# Review of a minibinder against a Saccharibacteria ArsR-type domain

The surface covered by the binder was a largely helical, hydrophobic stretch with charged residues around its rim. It belonged to an HTH arsR-type domain-containing protein from unclassified Candidatus Saccharibacteria, and the binder was a 79-residue miniprotein.

Target sequence: MTTINCPDKEVFERTRPLFNALGDETRQGILLLLAREVRLSVGDLTHLTKLSRPAVSHHIKILREAELIVEERDGTKRYYHPTFKRYVEPMRELVDQVEQFEQYIDKKQSEEQ

Starting binder: EKKKIDEEEEEEAKEFVEEFKKKISQAKSKNQVFLIILKQLLKVLEAAKETKDPEGKRILKIKFIALFYIFNEYFKKNN

The predicted pose of the binder on its target:
Amino acid sequence: MTTINCPDKEVFERTRPLFNALGDETRQGILLLLAREVRLSVGDLTHLTKLSRPAVSHHIKILREAELIVEERDGTKRYYHPTFKRYVEPMRELVDQVEQFEQYIDKKQSEEQ
Amino acid sequence: EKKKIDEEEEEEAKEFVEEFKKKISQAKSKNQVFLIILKQLLKVLEAAKETKDPEGKRILKIKFIALFYIFNEYFKKNN
């Protein structure tokens, strides 16, 4: 475990799904629509984004696996709404470790001045 | 009423993005930009967790997603 002089791989691993899922501009757009409209179905998203239904379903699968959206069933329709709850604590840890790393780099540079 | 609220949220998000882009432009390094974005992401997540007003939560979620848009643009073009 380890040296505290660089961020721990496990800390990045806990936030990696967030960054991977939102590294795609289409998925960013889908999440933005969901945040503005409260909840939307795949059909709604297909209409709003002009993407094919298989493409929307693909992006929804990725967002669901990252736990950035929650599925709600209403009769035969499935609706999705956004959530970020999974990432509050992992992000806090990531910020803390990155900040410690920056302080280490600053200290080392001033020692070499 | 809803239309009026949506317009206010859109204006707030636009102001947030513009202010945040100015902060990034003043940063001295890519590492500083990365840390600034991470700190703001966390700040927005924590505010959304603690805010009980549904309208406030929605605005914060929109800001969170906008930060990822800024992050991707900065590191895509500066890589």

The binder's helix 2 lay along the target helix that carries Val88, Met91, Val95 and Val98. Its helix 3 covered the target's Leu18, Phe19, Leu22, Leu31, Leu32 and Phe84, with Arg36 at the edge. Nothing was measured in a lab, and every structure and effect described here was a computed prediction. Each mutant was compared with the parent, meaning the best design up to that point.

## 1. Lys61 in helix 3

With p.Lys61Val, predicted binding was essentially unchanged. The binder's lysine had packed against target Phe84 and hydrogen-bonded to the backbone of Pro82. Valine kept the Phe84 contact and reached Ala35, but its side chain cannot form hydrogen bonds. That bond therefore seemed dispensable, or was offset by the new packing and small shifts elsewhere. The parent kept Lys61.

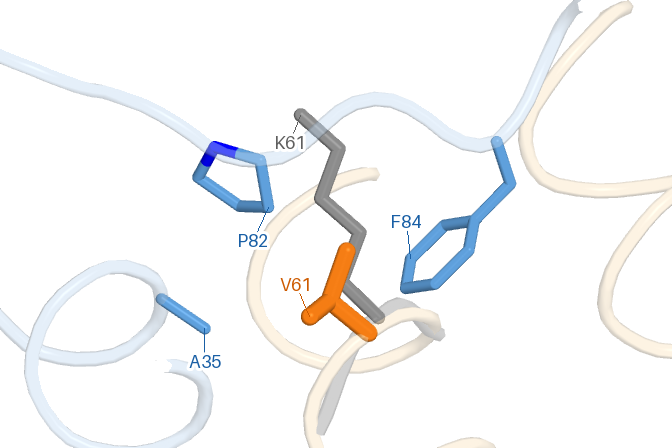
The binder edit p.Lys61Val is shown with the old side chain in gray, the new one in orange, and target Ala35, Pro82 and Phe84 in blue. These views use one predicted model apiece and draw its polar contacts as dashes; some don't hold up in repeat predictions, and the text doesn't count them.

## 2. Ile65 in helix 3

The edit p.Ile65Met gave a poorer predicted binder and was dropped. Isoleucine had sat among the target's Gln28, Leu31, Leu32 and Phe84, whereas the mutant could not be placed on the target with confidence. Methionine is also hydrophobic, so its longer, unbranched shape may have been the problem, although there were no reliable new contacts to check this against.

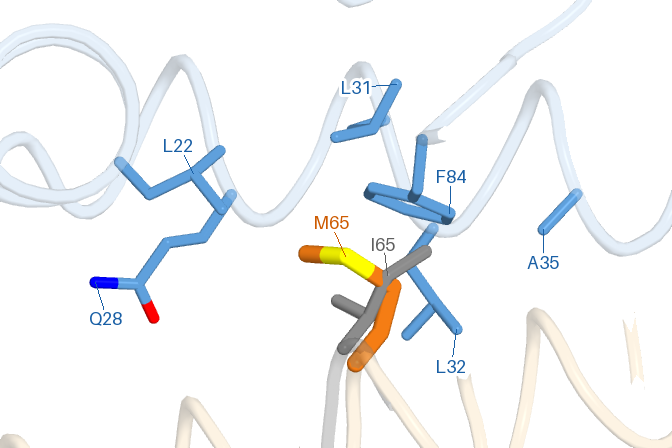
Binder p.Ile65Met is drawn with target Leu22, Gln28, Leu31, Leu32, Ala35 and Phe84.

## 3. Lys49 in helix 2

The modelled interaction got stronger with p.Lys49Glu. The binder's lysine had placed a positive charge close to the target's Arg92. Glutamate removed that pairing and packed against target Val88, while binder Glu46, already salt-bridged to Arg92, now packed against it too. Across the interface, binder Ile65 lost touch with target Gln28. Relief of charge repulsion was the likeliest reason for the gain, since Glu49 formed no salt bridge of its own. This mutant became the parent.

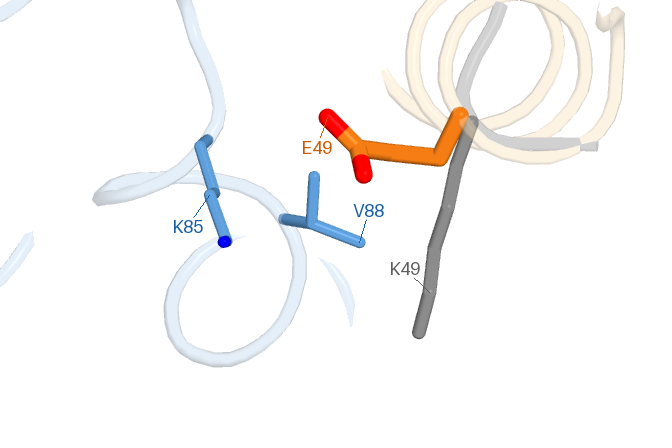
Target Lys85 and Val88 appear beside the binder edit p.Lys49Glu.

## 4. Ile62 in helix 3

The edit p.Ile62Lys was predicted to be severely damaging. Isoleucine had rested on the target's Leu32 and Arg36, and with lysine there was no trustworthy model of the complex. A plausible explanation was that the edit both took a hydrophobic partner away from Leu32 and brought a positive charge up to Arg36. Ile62 stayed.

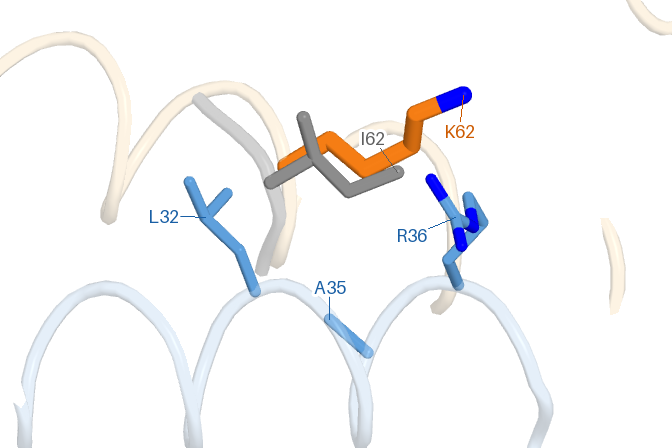
This view shows binder p.Ile62Lys with target Leu32, Ala35 and Arg36.

## 5. Ile65 in helix 3

Predicted binding stayed about level with p.Ile65Val. In the parent, isoleucine touched the target's Leu31, Leu32 and Phe84. The shorter valine held both leucines and exchanged Phe84 for Gln28. Elsewhere, binder Leu45 picked up target Tyr87, and binder Lys61 packed against target Pro82. Taken with the methionine result, this suggested that the site suited a compact, β-branched side chain. The parent retained isoleucine.

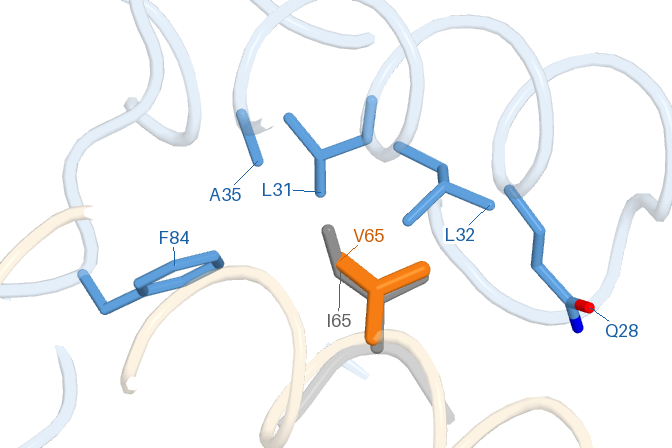
Binder p.Ile65Val is shown among target Gln28, Leu31, Leu32, Ala35 and Phe84.

## 6. Leu42 in helix 2

Predicted binding was much weaker after p.Leu42Met. Leucine had packed against the target's Met91, Arg92 and Val95, and methionine kept all of these while adding Val88. Other binder residues, however, lost packing: Phe34 against target Val98, Leu35 against Glu99, and Glu46 against Arg92. The longer side chain may have disturbed the seating of helix 2, so that a local gain came at a cost along the helix. The edit was discarded.

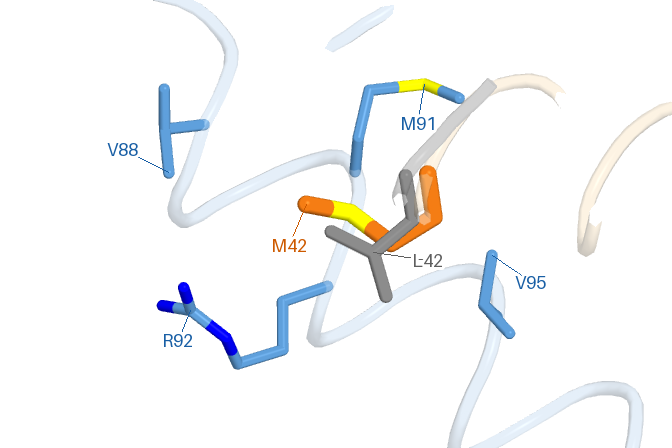
The close-up places binder p.Leu42Met against target Val88, Met91, Arg92 and Val95.

## 7. Leu41 in helix 2

The p.Leu41Met mutant was a better predicted binder. Leucine had reached only the target's Met91, whereas methionine touched both Met91 and Phe19, with no contacts lost elsewhere. Its flexible, nonpolar chain apparently spanned a gap between these two target helices. The same substitution had been costly at the adjacent position, which showed how much the available space could matter. Met41 joined Glu49 in the parent.

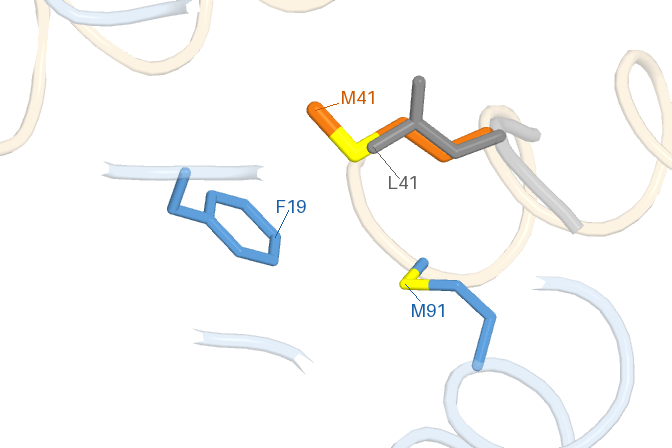
Binder p.Leu41Met is drawn next to target Phe19 and Met91.

## 8. Leu67 in helix 3

The modelled interaction got weaker with p.Leu67Ala. Neither leucine nor alanine made a consistent contact with the target, so the interface offered no direct explanation. Leucine may have supported the binder's own fold, holding the contacting helices in place. It was retained.

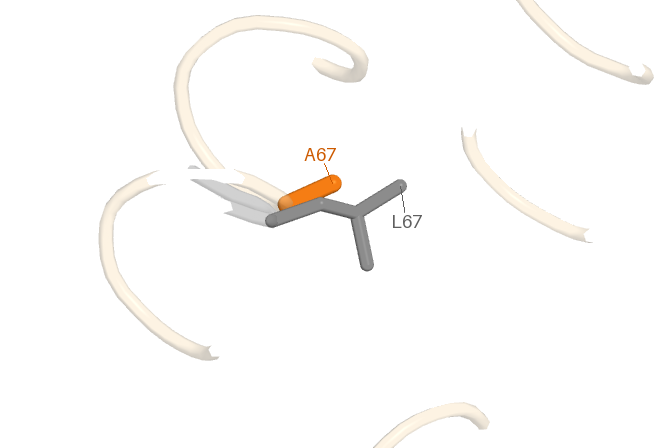
Binder p.Leu67Ala is shown with no target residue near enough to be drawn.

## 9. Glu49 in helix 2

Introducing p.Glu49Trp reduced predicted binding. In the current parent, glutamate packed against the target's Lys85 and Val88, and tryptophan kept only Lys85. The large ring probably fitted poorly at this charged rim, where extra hydrophobic bulk brought no extra packing. Glu49 remained.

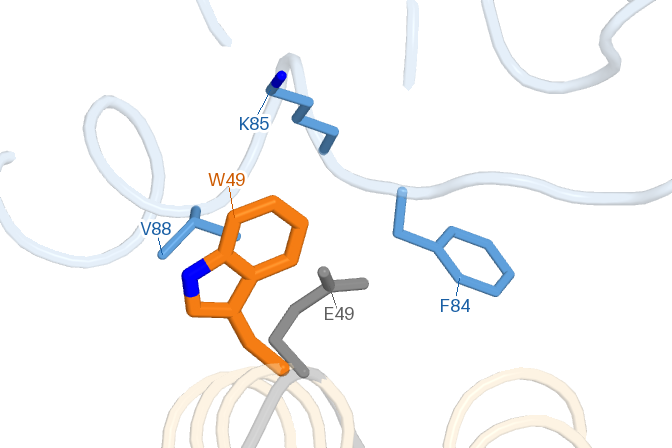
Target Phe84, Lys85 and Val88 are shown around binder p.Glu49Trp.

## 10. Arg58 in helix 3

The edit p.Arg58Ala was predicted to be tolerated, with no clear gain or loss. Arginine had lain against the target's Ala35 and Arg36, while alanine only grazed Ala35. The long side chain thus seemed to contribute little overall, perhaps because its packing was offset by having a positive charge near Arg36. The edit was not carried forward.

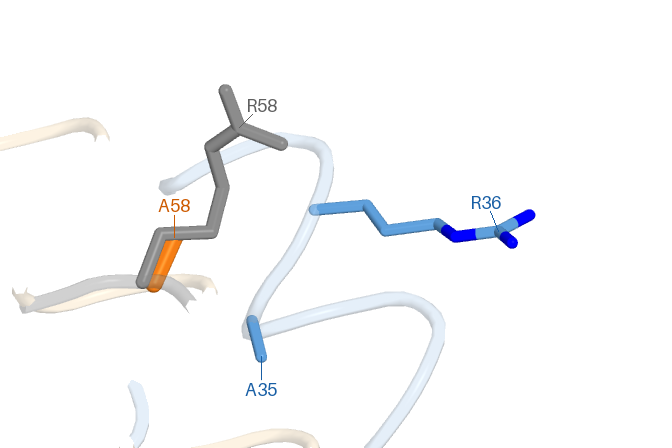
Binder p.Arg58Ala appears with target Ala35 and Arg36.

## 11. Leu38 in helix 2

Predicted binding fell sharply with p.Leu38Tyr. Leucine had occupied a hydrophobic site formed by the target's Phe19, Leu94 and Val98. Tyrosine still touched Phe19 and Leu94, but met Met91 in place of Val98. Its rigid ring and polar hydroxyl were probably a poor match for a site that the smaller aliphatic side chain already filled. The parent kept leucine.

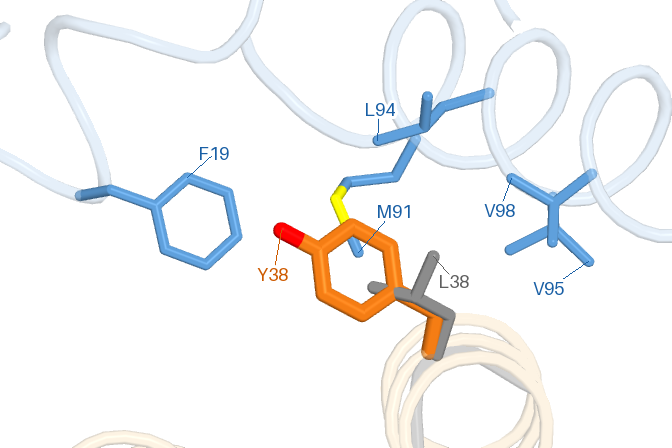
The binder edit p.Leu38Tyr is drawn with target Phe19, Met91, Leu94, Val95 and Val98.

## 12. Glu49 in helix 2

The p.Glu49Ser edit left predicted binding much as it was. Serine gave up glutamate's packing against the target's Lys85 and only brushed Val88. Neither that packing nor a negative charge therefore appeared essential. This supported the inference that the earlier gain at this position came mainly from removing lysine's positive charge, with the tryptophan result suggesting a separate limit on bulk. Glu49 stayed in the parent.

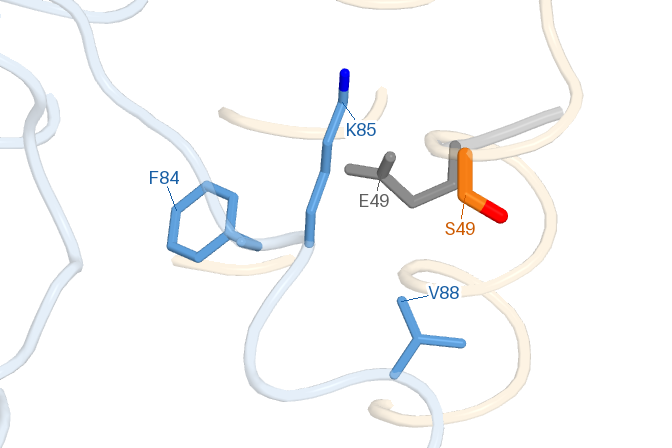
This close-up shows binder p.Glu49Ser beside target Phe84, Lys85 and Val88.

## 13. Met41 in helix 2

A poorer predicted binder resulted from p.Met41His. Methionine had linked the target's Phe19 and Met91, but histidine lost Phe19 and made only glancing contact with Met91. Elsewhere, binder Phe34, Lys39 and Ile62 gained contacts with target Phe12, Val95 and Ala35, respectively, and binder Arg58 left target Arg36. These shifts did not make up the difference. The shorter, polar ring seemed unable to fill the hydrophobic gap, and methionine was kept.

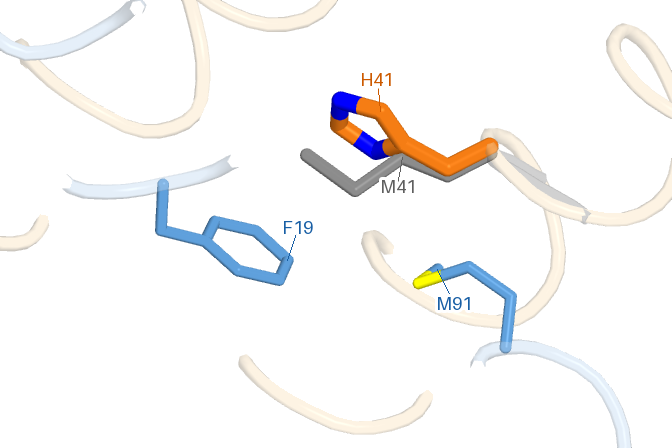
Binder p.Met41His is shown with target Phe19 and Met91.

## 14. Met41 in helix 2

With p.Met41Trp, the modelled interaction got far weaker. Tryptophan touched the target's Phe19 and Met91 just as methionine had, but the binder's Leu38 lost its own contact with Phe19. The bulky ring may have crowded out its neighbour. Across the variants at this position, the best fit appeared to need reach and hydrophobicity in a slender side chain. The parent was unchanged.

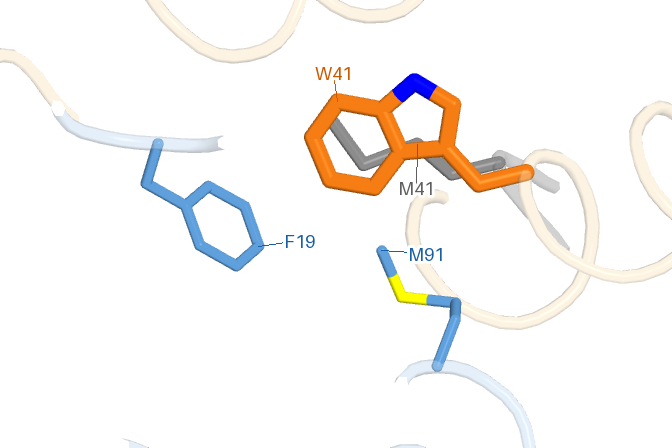
Target Phe19 and Met91 are drawn alongside binder p.Met41Trp.

## 15. Leu38 in helix 2

The edit p.Leu38Arg greatly reduced predicted binding. Leucine's packing against the target's Phe19, Leu94 and Val98 gave way to a complex whose arrangement was too uncertain to interpret. Burying a charged group among those nonpolar residues would be expected to carry a heavy cost. Like tyrosine, arginine was both larger and more polar than leucine, so the two causes could not be separated. Leu38 was retained.

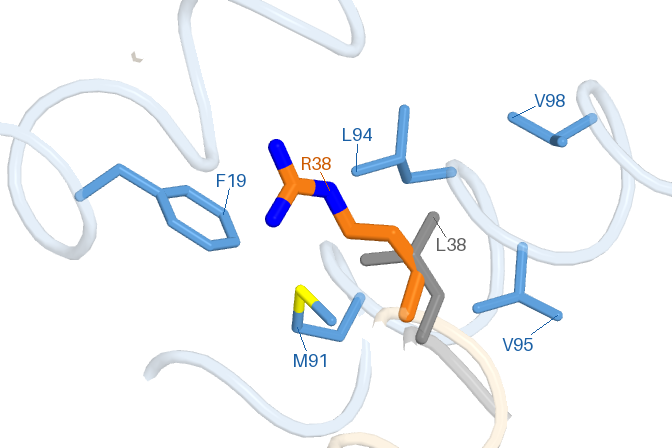
Binder p.Leu38Arg appears with target Phe19, Met91, Leu94, Val95 and Val98.

## 16. Glu10 in the N-terminal loop

The edit p.Glu10Phe was predicted to be advantageous. Glutamate had only skimmed the target's Arg36, whereas phenylalanine packed against Leu32. More of the binder's loop engaged as well: Ile5 packed against target Gln28, the backbone of Glu9 hydrogen-bonded to target Arg36, and Glu12 formed a salt bridge with that arginine.

In exchange, binder Lys39 stopped packing against target Glu99, binder Arg58 left target Ala35, and binder Lys61 lost its hydrogen bond to target Pro82. The aromatic ring plausibly anchored a loose segment on a hydrophobic patch and brought its neighbours into range. This edit was carried forward.

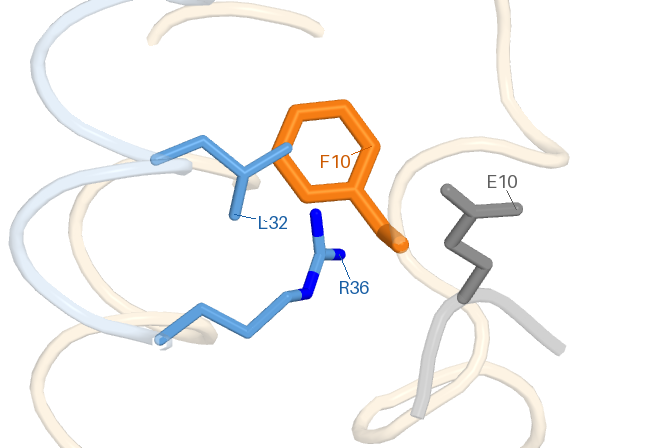
The binder edit p.Glu10Phe is shown with target Leu32 and Arg36.

## The best design

The best design combined p.Glu10Phe, p.Leu41Met and p.Lys49Glu. Its predicted binding was far stronger than that of the starting binder, and its interface was modelled with confidence.

Final binder: EKKKIDEEEFEEAKEFVEEFKKKISQAKSKNQVFLIILKQMLKVLEAAEETKDPEGKRILKIKFIALFYIFNEYFKKNN

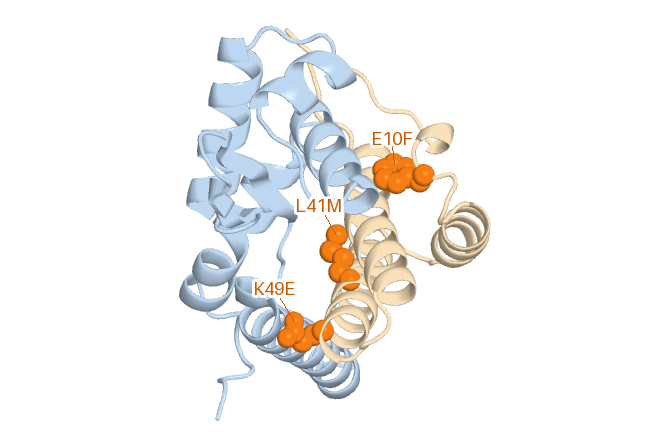
The whole final complex is shown with the target in pale blue, the binder in pale orange, and side chains that differ from the start as orange spheres.

## What the predictions favored for this target

The predictions favored closely fitted hydrophobic side chains at the centre of the interface. On binder helix 2, that meant leucine at 38 against target Phe19, Leu94 and Val98, methionine at 41 between Phe19 and Met91, and leucine at 42 against Met91, Arg92 and Val95. On helix 3, it meant isoleucine at 62 against target Leu32, and isoleucine or valine at 65 by Leu31. Binder Leu45, Phe64, Phe68 and Phe71 also covered the hydrophobic surface, but were never varied.

At the rim, the models preferred glutamate or serine at binder position 49 and phenylalanine at 10, with the nearby loop engaging target Arg36. They accepted smaller residues at binder positions 58 and 61.

The changes they disfavored were lysine at binder positions 49 and 62, near the target's Arg92 and Arg36, bulky or polar residues at 38 and 41, methionine at 42 and 65, and tryptophan at 49. They also disfavored trimming the binder's Leu67 to alanine, even though it made no steady contact with the target.